# Side-chain replacements in a minibinder for a Rutstroemia chitin binding protein

The target is a chitin binding protein from an unclassified Rutstroemia.

Target sequence: MQYTSAILLAAAGLISSVAAHGSIASPTPRQPGAAMASACGQQVEVNQASDHNGNIQGMLQVANSQSDYNAAECDIWLCKGYKWDDNKDLLQTYTAGQEVPIAFNVAAPHTGTANVSIVDTATNTVIEQLLYYPVFASTATGVTANETLFSITIPSTLGDKCSTGGACVIQHYWNAASIDQTYDVDWISL

Starting binder sequence: QLTLKELRESGELHSAEQIAEVYENLGGKDKVGAIQAFRHLASNAPTEEDREVYARALEKAEQ

A model of the two together, with the target as the first chain:
């Protein structure tokens, strides 16, 4: 009985979040931390600290079963719930027109769509889309070089929008079969 | 390479309606979770048609 129960629980894990695995390798994106743990729950933070490749839907499966999850404070669809308060030392400084090289690691390909955008963290809305992949990390044709090493250019149209740390991120968003991942770089304009 | 439309017609990718259903189920009883999910989806939608699906779902979640 105990073995069969443990086996069934392990088999139920097959609905876990193994789809859509990747992360920004450079510039260094937001990391989990104590502020994230307080808002999203300790187990959610521990899992992300152990493996940054986890997608939001898998994180929610854990979060929804934990008593220390606070959906309003976690704001999990914004930067995977990773918090500015845990990431102030990773702030990048860019100027309008600057080309920023990005390295993205695809740990496991899953056909989806992706974009790279400037996101307003107060509202979790896209300010400007910089890149778009109508097909990203295709299992049929494989991951291409432009999916793992690419550049964006900082727009000149933002005014003072992104002049305060924590206000804006460069976000890589990958959606594969309703499985989302974001990786978010904090930056300010000079 | 294959387009978003072709991948959806083949069944390799979910339609916007299928995606919205998954996020609705993950939101459970908590309106906050559903609102956050649909706002995220609408803001990142690859097409205007998709954005409209997510905007309607957001409206319903907000009641």
């Amino acid at each position: 009985m105990q073995y069969t129960s443990a086996i069934l629980l392990a088999a139920a894990g097959l609905i876990s979040s193994v789809a859509a695995h990747g992360s920004i390798a450079s510039p260094t994106p937001r990391q989990p931390g104590a502020a994230m743990a307080s808002a999203c729950g300790q187990q959610v933070e521990v899992n992300q600290a152990s493996d940054h490749n986890g997608n939001i839907q898998g994180m929610l499966q854990v979060a929804n079963s934990q008593s220390d999850y606070n959906a309003a404070e976690c704001d999990i669809w914004l930067c995977k719930g990773y918090k500015w308060d845990d990431n102030k030392d990773l702030l990048q400084t860019y100027t309008a027109g600057q080309e920023v090289p990005i390295a993205f690691n695809v740990a496991a390909p899953h056909t989806g769509t992706a974009n790279v955008s400037i996101v307003d963290t107060a509202t979790n809305t896209v300010i400007e889309q910089l890149l778009y992949y109508p097909v990203f990390a295709s299992t049929a044709t494989g991951v291409t070089a432009n999916e793992t090493l690419f550049s964006i250019t900082i727009p000149s149209t933002l005014g003072d929008k992104c002049s305060t740390g924590g206000a804006c991120v460069i976000q890589h968003y990958w959606n594969a079969a309703s499985i989302d991942q974001t990786y978010d770089v904090d930056w300010i304009s000079l | 390479q294959l387009t978003l439309k072709e991948l959806r017609e083949s069944g390799e990718l979910h339609s916007a309606e299928q995606i919205a259903e998954v996020y609705e189920n993950l939101g459970g009883k908590d309106k906050v979770g559903a609102i956050q999910a649909f706002r995220h989806l609408a803001s990142n939608a690859p097409t205007e048609e998709d954005r409209e699906v997510y905007a309607r779902a957001l409206e319903k979640a907000e009641q």

All structures here are computed, and every binding outcome is a prediction drawn from them rather than a measurement.

## 1. Q36R

Should the binder carry Q36R, its predicted affinity falls sharply. In helix 3 of the binder, Gln36 hydrogen-bonds to the backbone of target Ala71 and rests against target Trp77. The arginine variant yields no reliable binding pose, so its contacts are unknown. A longer, charged side chain may fit this site poorly. The starting design remains the running best.

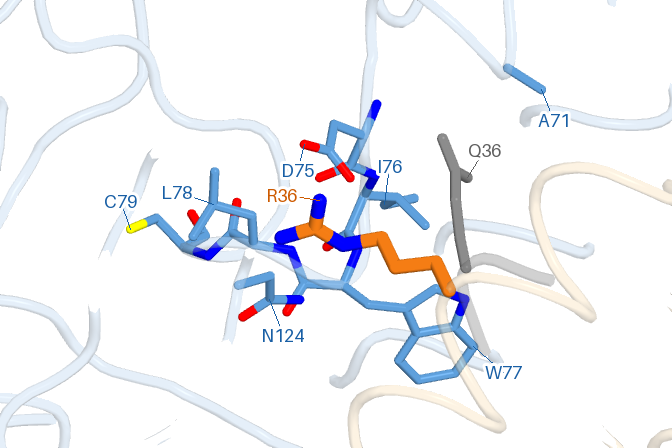
Q36R overlaid on the earlier pose near target Ala71 and Trp77, with the old side chain gray, the new one orange and target residues blue. Here and below, any dashes link polar atoms that lie close in one sampled model; the description keeps to bonds found in a majority of the models.

## 2. L7F and L41K

Versus the running best, the L7F/L41K variant is predicted to be the stronger binder. The pose shifts, and position 7 in helix 1 trades target Thr111 and Val135 for Ala177 and Ser178. In helix 3, Leu41 only grazes target Tyr173, whereas Lys41 hydrogen-bonds to it, lies against target Trp77 and forms a salt bridge with target Asp180. Lysine's hydrocarbon stem and charged tip plausibly suit this aromatic and acidic patch, but neither replacement is tested alone. Both are carried forward.

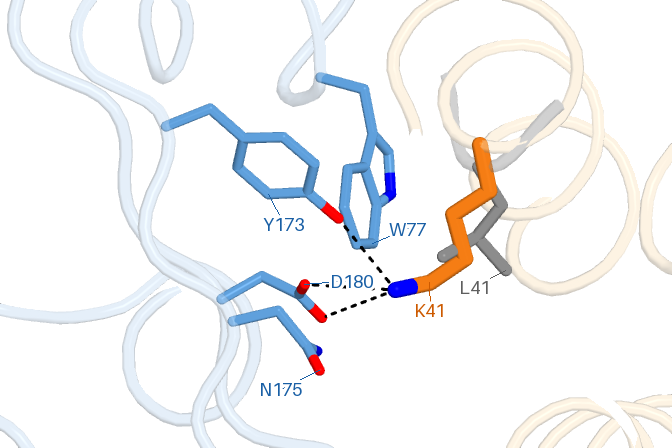
L41K with target Trp77, Tyr173 and Asp180.

## 3. L4A and Q36K

With L4A and Q36K in place, modelled binding drops steeply. Binder Leu4, in helix 1, has only a marginal contact with target Ser178, and alanine keeps none. In a shifted pose, Lys36 meets target Ala72 and forms a salt bridge with target Asp75, but the hydrogen bond to target Ala71 is gone. The result echoes Q36R and suggests that a positive charge is a poor substitute for this glutamine, although L4A may contribute. Neither is kept.

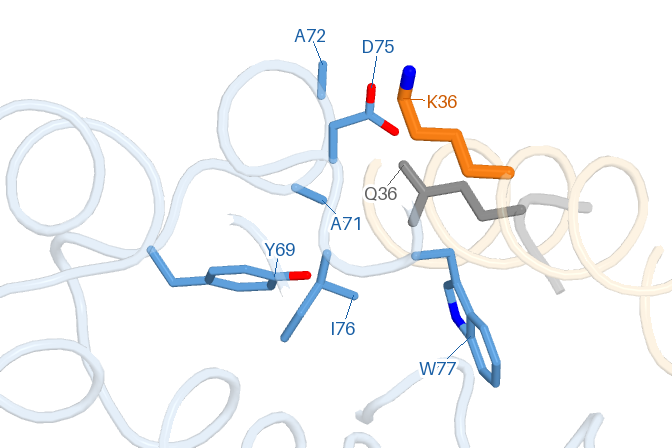
Q36K with target Ala71, Ala72 and Asp75.

## 4. A37Q and P46A

Evaluated next, the A37Q/P46A variant is expected to bind about as strongly as the running best. Gln37 in helix 3 contacts target Trp77, as alanine does. In the following loop, Ala46 retains proline's contact with target Tyr132 but loses the packing against Asn115 and a backbone hydrogen bond to Gln129. The pose shifts, and new contacts, such as binder Val32 against target Ala71 and Ala72, may compensate. The running best is unchanged.

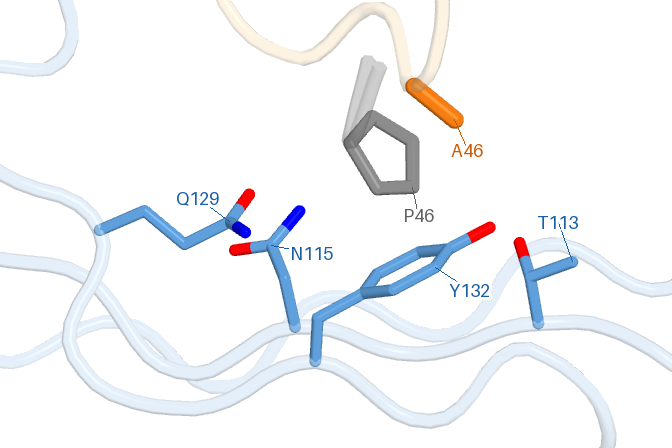
P46A with target Asn115, Gln129 and Tyr132.

## 5. E17R

Should the binder carry E17R, its computed affinity holds roughly steady. Position 17, in helix 2, makes no lasting target contact with either charge, which probably explains the tolerance. The pose shifts, and binder Phe7, Arg8 and Leu13 lose contacts with target Ala177, Ile179 and Thr111, respectively. The same losses occur in variant 4, so these contacts appear dispensable. The replacement is not retained here.

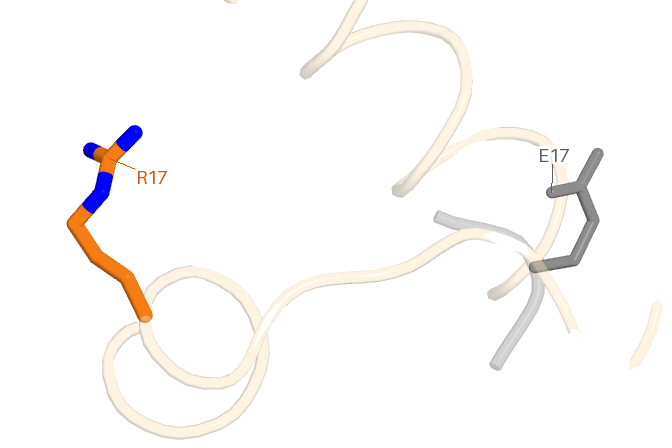
E17R, with the old binder overlaid on the new pose and no target residue near enough to draw.

## 6. K41R and N44D

Versus the running best, the K41R/N44D variant is predicted to be a much weaker binder. Before replacement, Lys41 engages target Trp77, Tyr173 and Asp180. One helical turn away, binder Asn44 lies against target Val126 and Tyr173 and hydrogen-bonds to Gln171 and, through backbone, to Asn115. No dependable pose emerges for the variant. Arginine may not reproduce lysine's geometry, and aspartate swaps a hydrogen-bond donor for a negative charge, but the two effects cannot be separated. Both replacements are discarded.

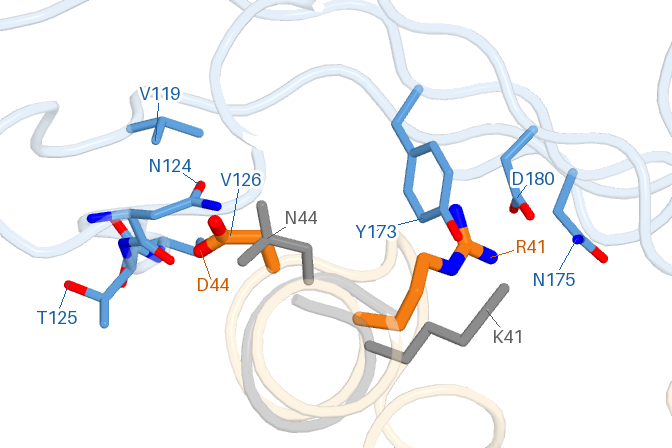
K41R and N44D overlaid on the earlier pose near target Val126, Tyr173 and Asp180.

## 7. R8N

With R8N in place, predicted binding stays about level. Arg8 in helix 1 leans on target Ile179, while the shorter asparagine finds no consistent partner. As the pose shifts, binder Lys29 picks up target Asn64 and Tyr69. The arginine therefore seems to contribute little that cannot be made up elsewhere. The running best stands.

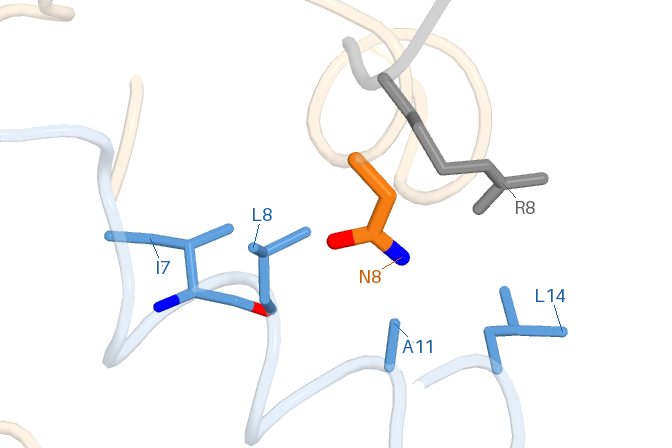
R8N, with the old binder overlaid on the new pose, shown with target Ile7, Leu8, Ala11 and Leu14.

## 8. A45E and P46Y

On evaluation, the A45E/P46Y variant is expected to bind far more weakly than the running best. In the loop after helix 3, Ala45 only brushes the target. In a shifted pose, Glu45 hydrogen-bonds to target Tyr173 but brings its negative charge close to target Asp180. Tyr46 loses all of proline's contacts, including the one with target Tyr132 that alanine preserves. Charge repulsion and a poorly accommodated ring are both plausible causes. Neither replacement is kept.

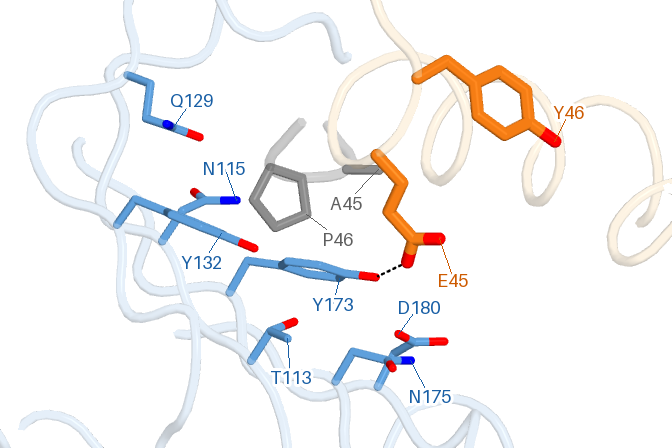
A45E and P46Y with target Tyr132, Tyr173 and Asp180.

## 9. R8E and E17R

Should the binder carry R8E and E17R, its predicted affinity rises. The pose shifts, and Glu8 keeps arginine's contact with target Ile179 while adding packing against Gln57 and hydrogen bonds to Asn55 and Gln61. A carboxylate is a good acceptor for these target amides, which the shorter Asn8 does not engage. Arg17 again has no stable target contact and makes little difference alone, so Glu8 is the likely source of the gain. Both replacements enter the running best.

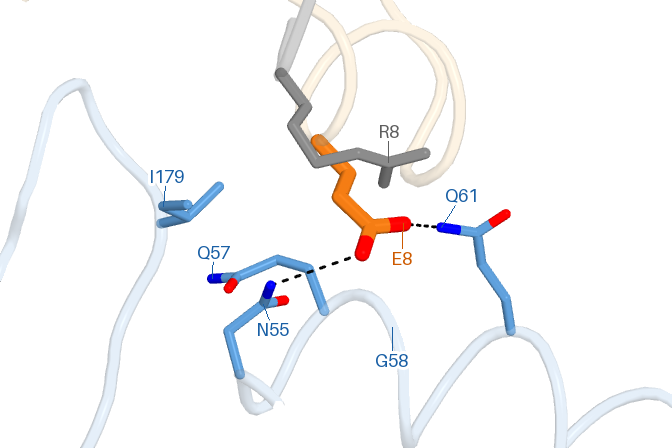
R8E, with the old binder overlaid on the new pose, near target Asn55, Gln57, Gln61 and Ile179.

## 10. Q18E

Versus the running best, the Q18E variant is the weaker binder in the prediction. Position 18, in helix 2, has no persistent target contact as glutamine or glutamate, so the contacts do not explain the decline. Gln18 stays.

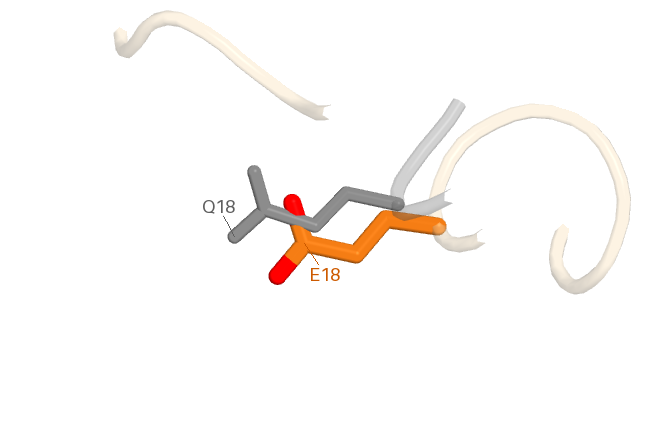
Q18E, with no target residue close enough to show.

## 11. H14F

With H14F in place, computed binding falls. His14, in the loop between binder helices 1 and 2, lightly touches target Ser178, and phenylalanine holds no contact. The pose shifts, separating binder Pro46 from target Tyr132 while binder Glu9 gains target Gln61 and Asn64. The polar histidine may help position the loop, though its own contact is too faint to account for the result. His14 is retained.

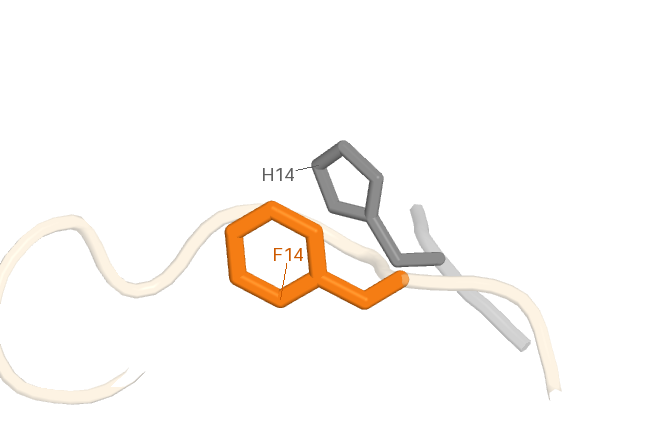
H14F, with the old binder overlaid on the new pose and no target residue in range.

## 12. H14M and D30L

When evaluated, the H14M/D30L variant is predicted to bind much more weakly than the running best. Met14, like phenylalanine, loses the faint contact with target Ser178. Asp30, in the loop before helix 3, skirts target Asn64, Tyr69 and Ala71, whereas leucine engages none of them and has no side-chain hydrogen bonds to offer. In the shifted pose, binder Asn44 also loses its bond to target Gln171. Both loop sites may prefer polar residues, but their shares of the loss are unresolved. Neither replacement is adopted.

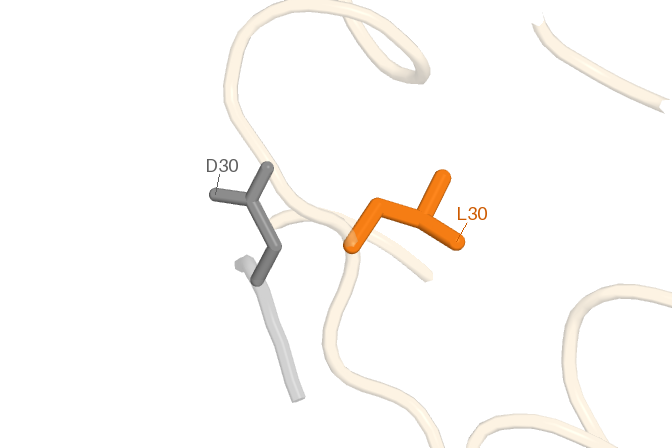
D30L, with the old binder overlaid on the new pose and no target residue near enough to appear.

## 13. L13Y

Should the binder carry L13Y, its modelled affinity declines. Leu13, in the loop after helix 1, sits against target Ala177. Tyrosine instead contacts target Asn175 and hydrogen-bonds to Tyr173. The pose shifts, and binder Asn44 loses its hydrogen bond to target Asn115. The bulky ring may win its contacts at the expense of the wider fit. The variant is set aside.

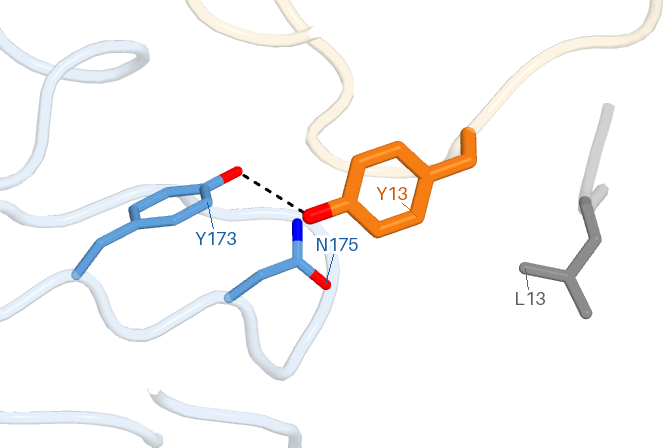
L13Y, with the old binder overlaid on the new pose, beside target Tyr173 and Asn175.

## 14. L13E

Versus the running best, the L13E variant is predicted to be a far stronger binder. Glu13 rests on target Ala177 as leucine does and forms no salt bridge, so its own contacts do not explain the gain. Elsewhere, binder Leu4 gains target Gln57 and Gln61, and Glu8 adds a backbone hydrogen bond to target Ser178, although binder Asn44 loses target Gln171. A flexible, polar residue here may let helix 1 seat better than leucine or tyrosine allows. L13E is carried forward.

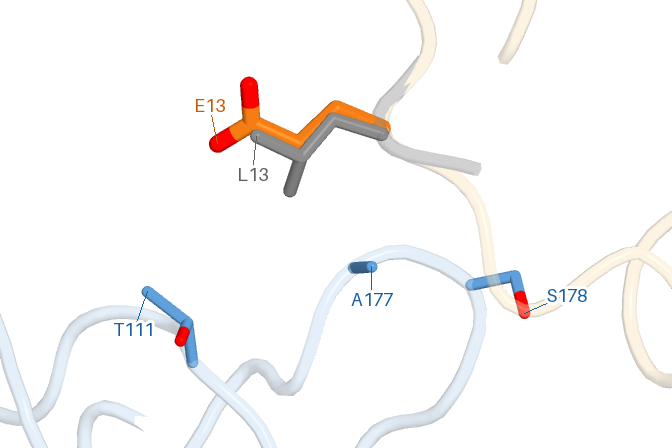
L13E with target Thr111, Ala177 and Ser178.

## 15. Q36N and H40Y

With Q36N and H40Y in place, predicted binding falls substantially. Gln36 bonds to the backbone of target Ala71 and contacts Asp75, while the shorter asparagine merely grazes Trp77. Also in helix 3, Tyr40 keeps histidine's contacts with target Trp77 and Tyr173, adding Asn124 and a hydrogen bond to Gln171. However, binder Phe7 and Glu8 lose backbone bonds to target Ser178, and Glu8 loses its bond to target Gln61. Either the shorter amide or the larger ring could be responsible. Neither is kept.

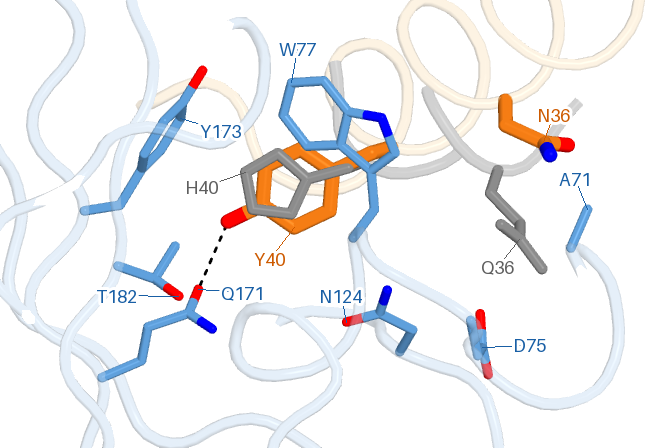
Q36N and H40Y with target Ala71, Trp77, Gln171 and Tyr173.

## Final design and target preferences

The best design overall is variant 14, which carries L7F, R8E, L13E, E17R and L41K. It has a confidently modelled interface and is predicted to bind far more strongly than the starting design.

Final binder sequence: QLTLKEFEESGEEHSARQIAEVYENLGGKDKVGAIQAFRHKASNAPTEEDREVYARALEKAEQ

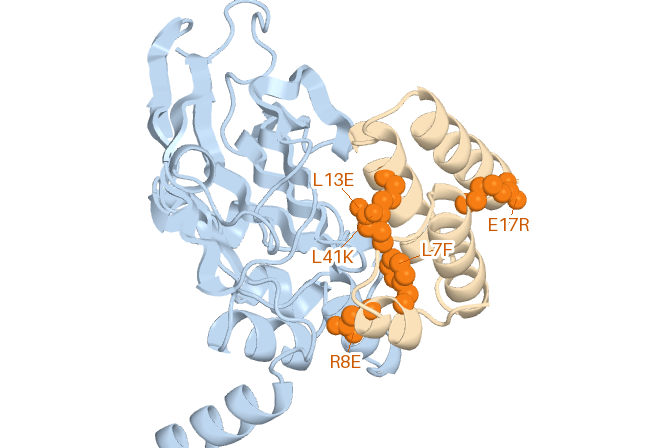
The final complex, with the target pale blue, the binder pale orange and side chains that differ from the start as orange spheres.

The predictions favor a binder whose helix 3 covers target Trp77 and Tyr173 with Ala37, His40 and Lys41, the lysine also pairing with target Asp180. They favor neutral amides on either side: Gln36 to reach the backbone of target Ala71, and Asn44 to bond with target Asn115.

In helix 1, the preferred arrangement places hydrophobic Leu4 and Phe7 against target Gln57, with Glu8 accepting hydrogen bonds from target Asn55 and Gln61. The binder's loops fare best with polar residues: Glu13 beside target Ala177, His14, and Asp30, which in the final model bonds to target Asn64 and Tyr69. Binder position 17 tolerates either charge.

The predictions argue against arginine, lysine or asparagine at binder position 36, tyrosine at 13, hydrophobic residues at 14 and glutamate at 18. They also disfavor the pairs K41R/N44D, A45E/P46Y, H14M/D30L and Q36N/H40Y, where individual effects remain uncertain. A new salt bridge or hydrogen bond is not enough in these models, which appear to favor additions that preserve the fit of both helices.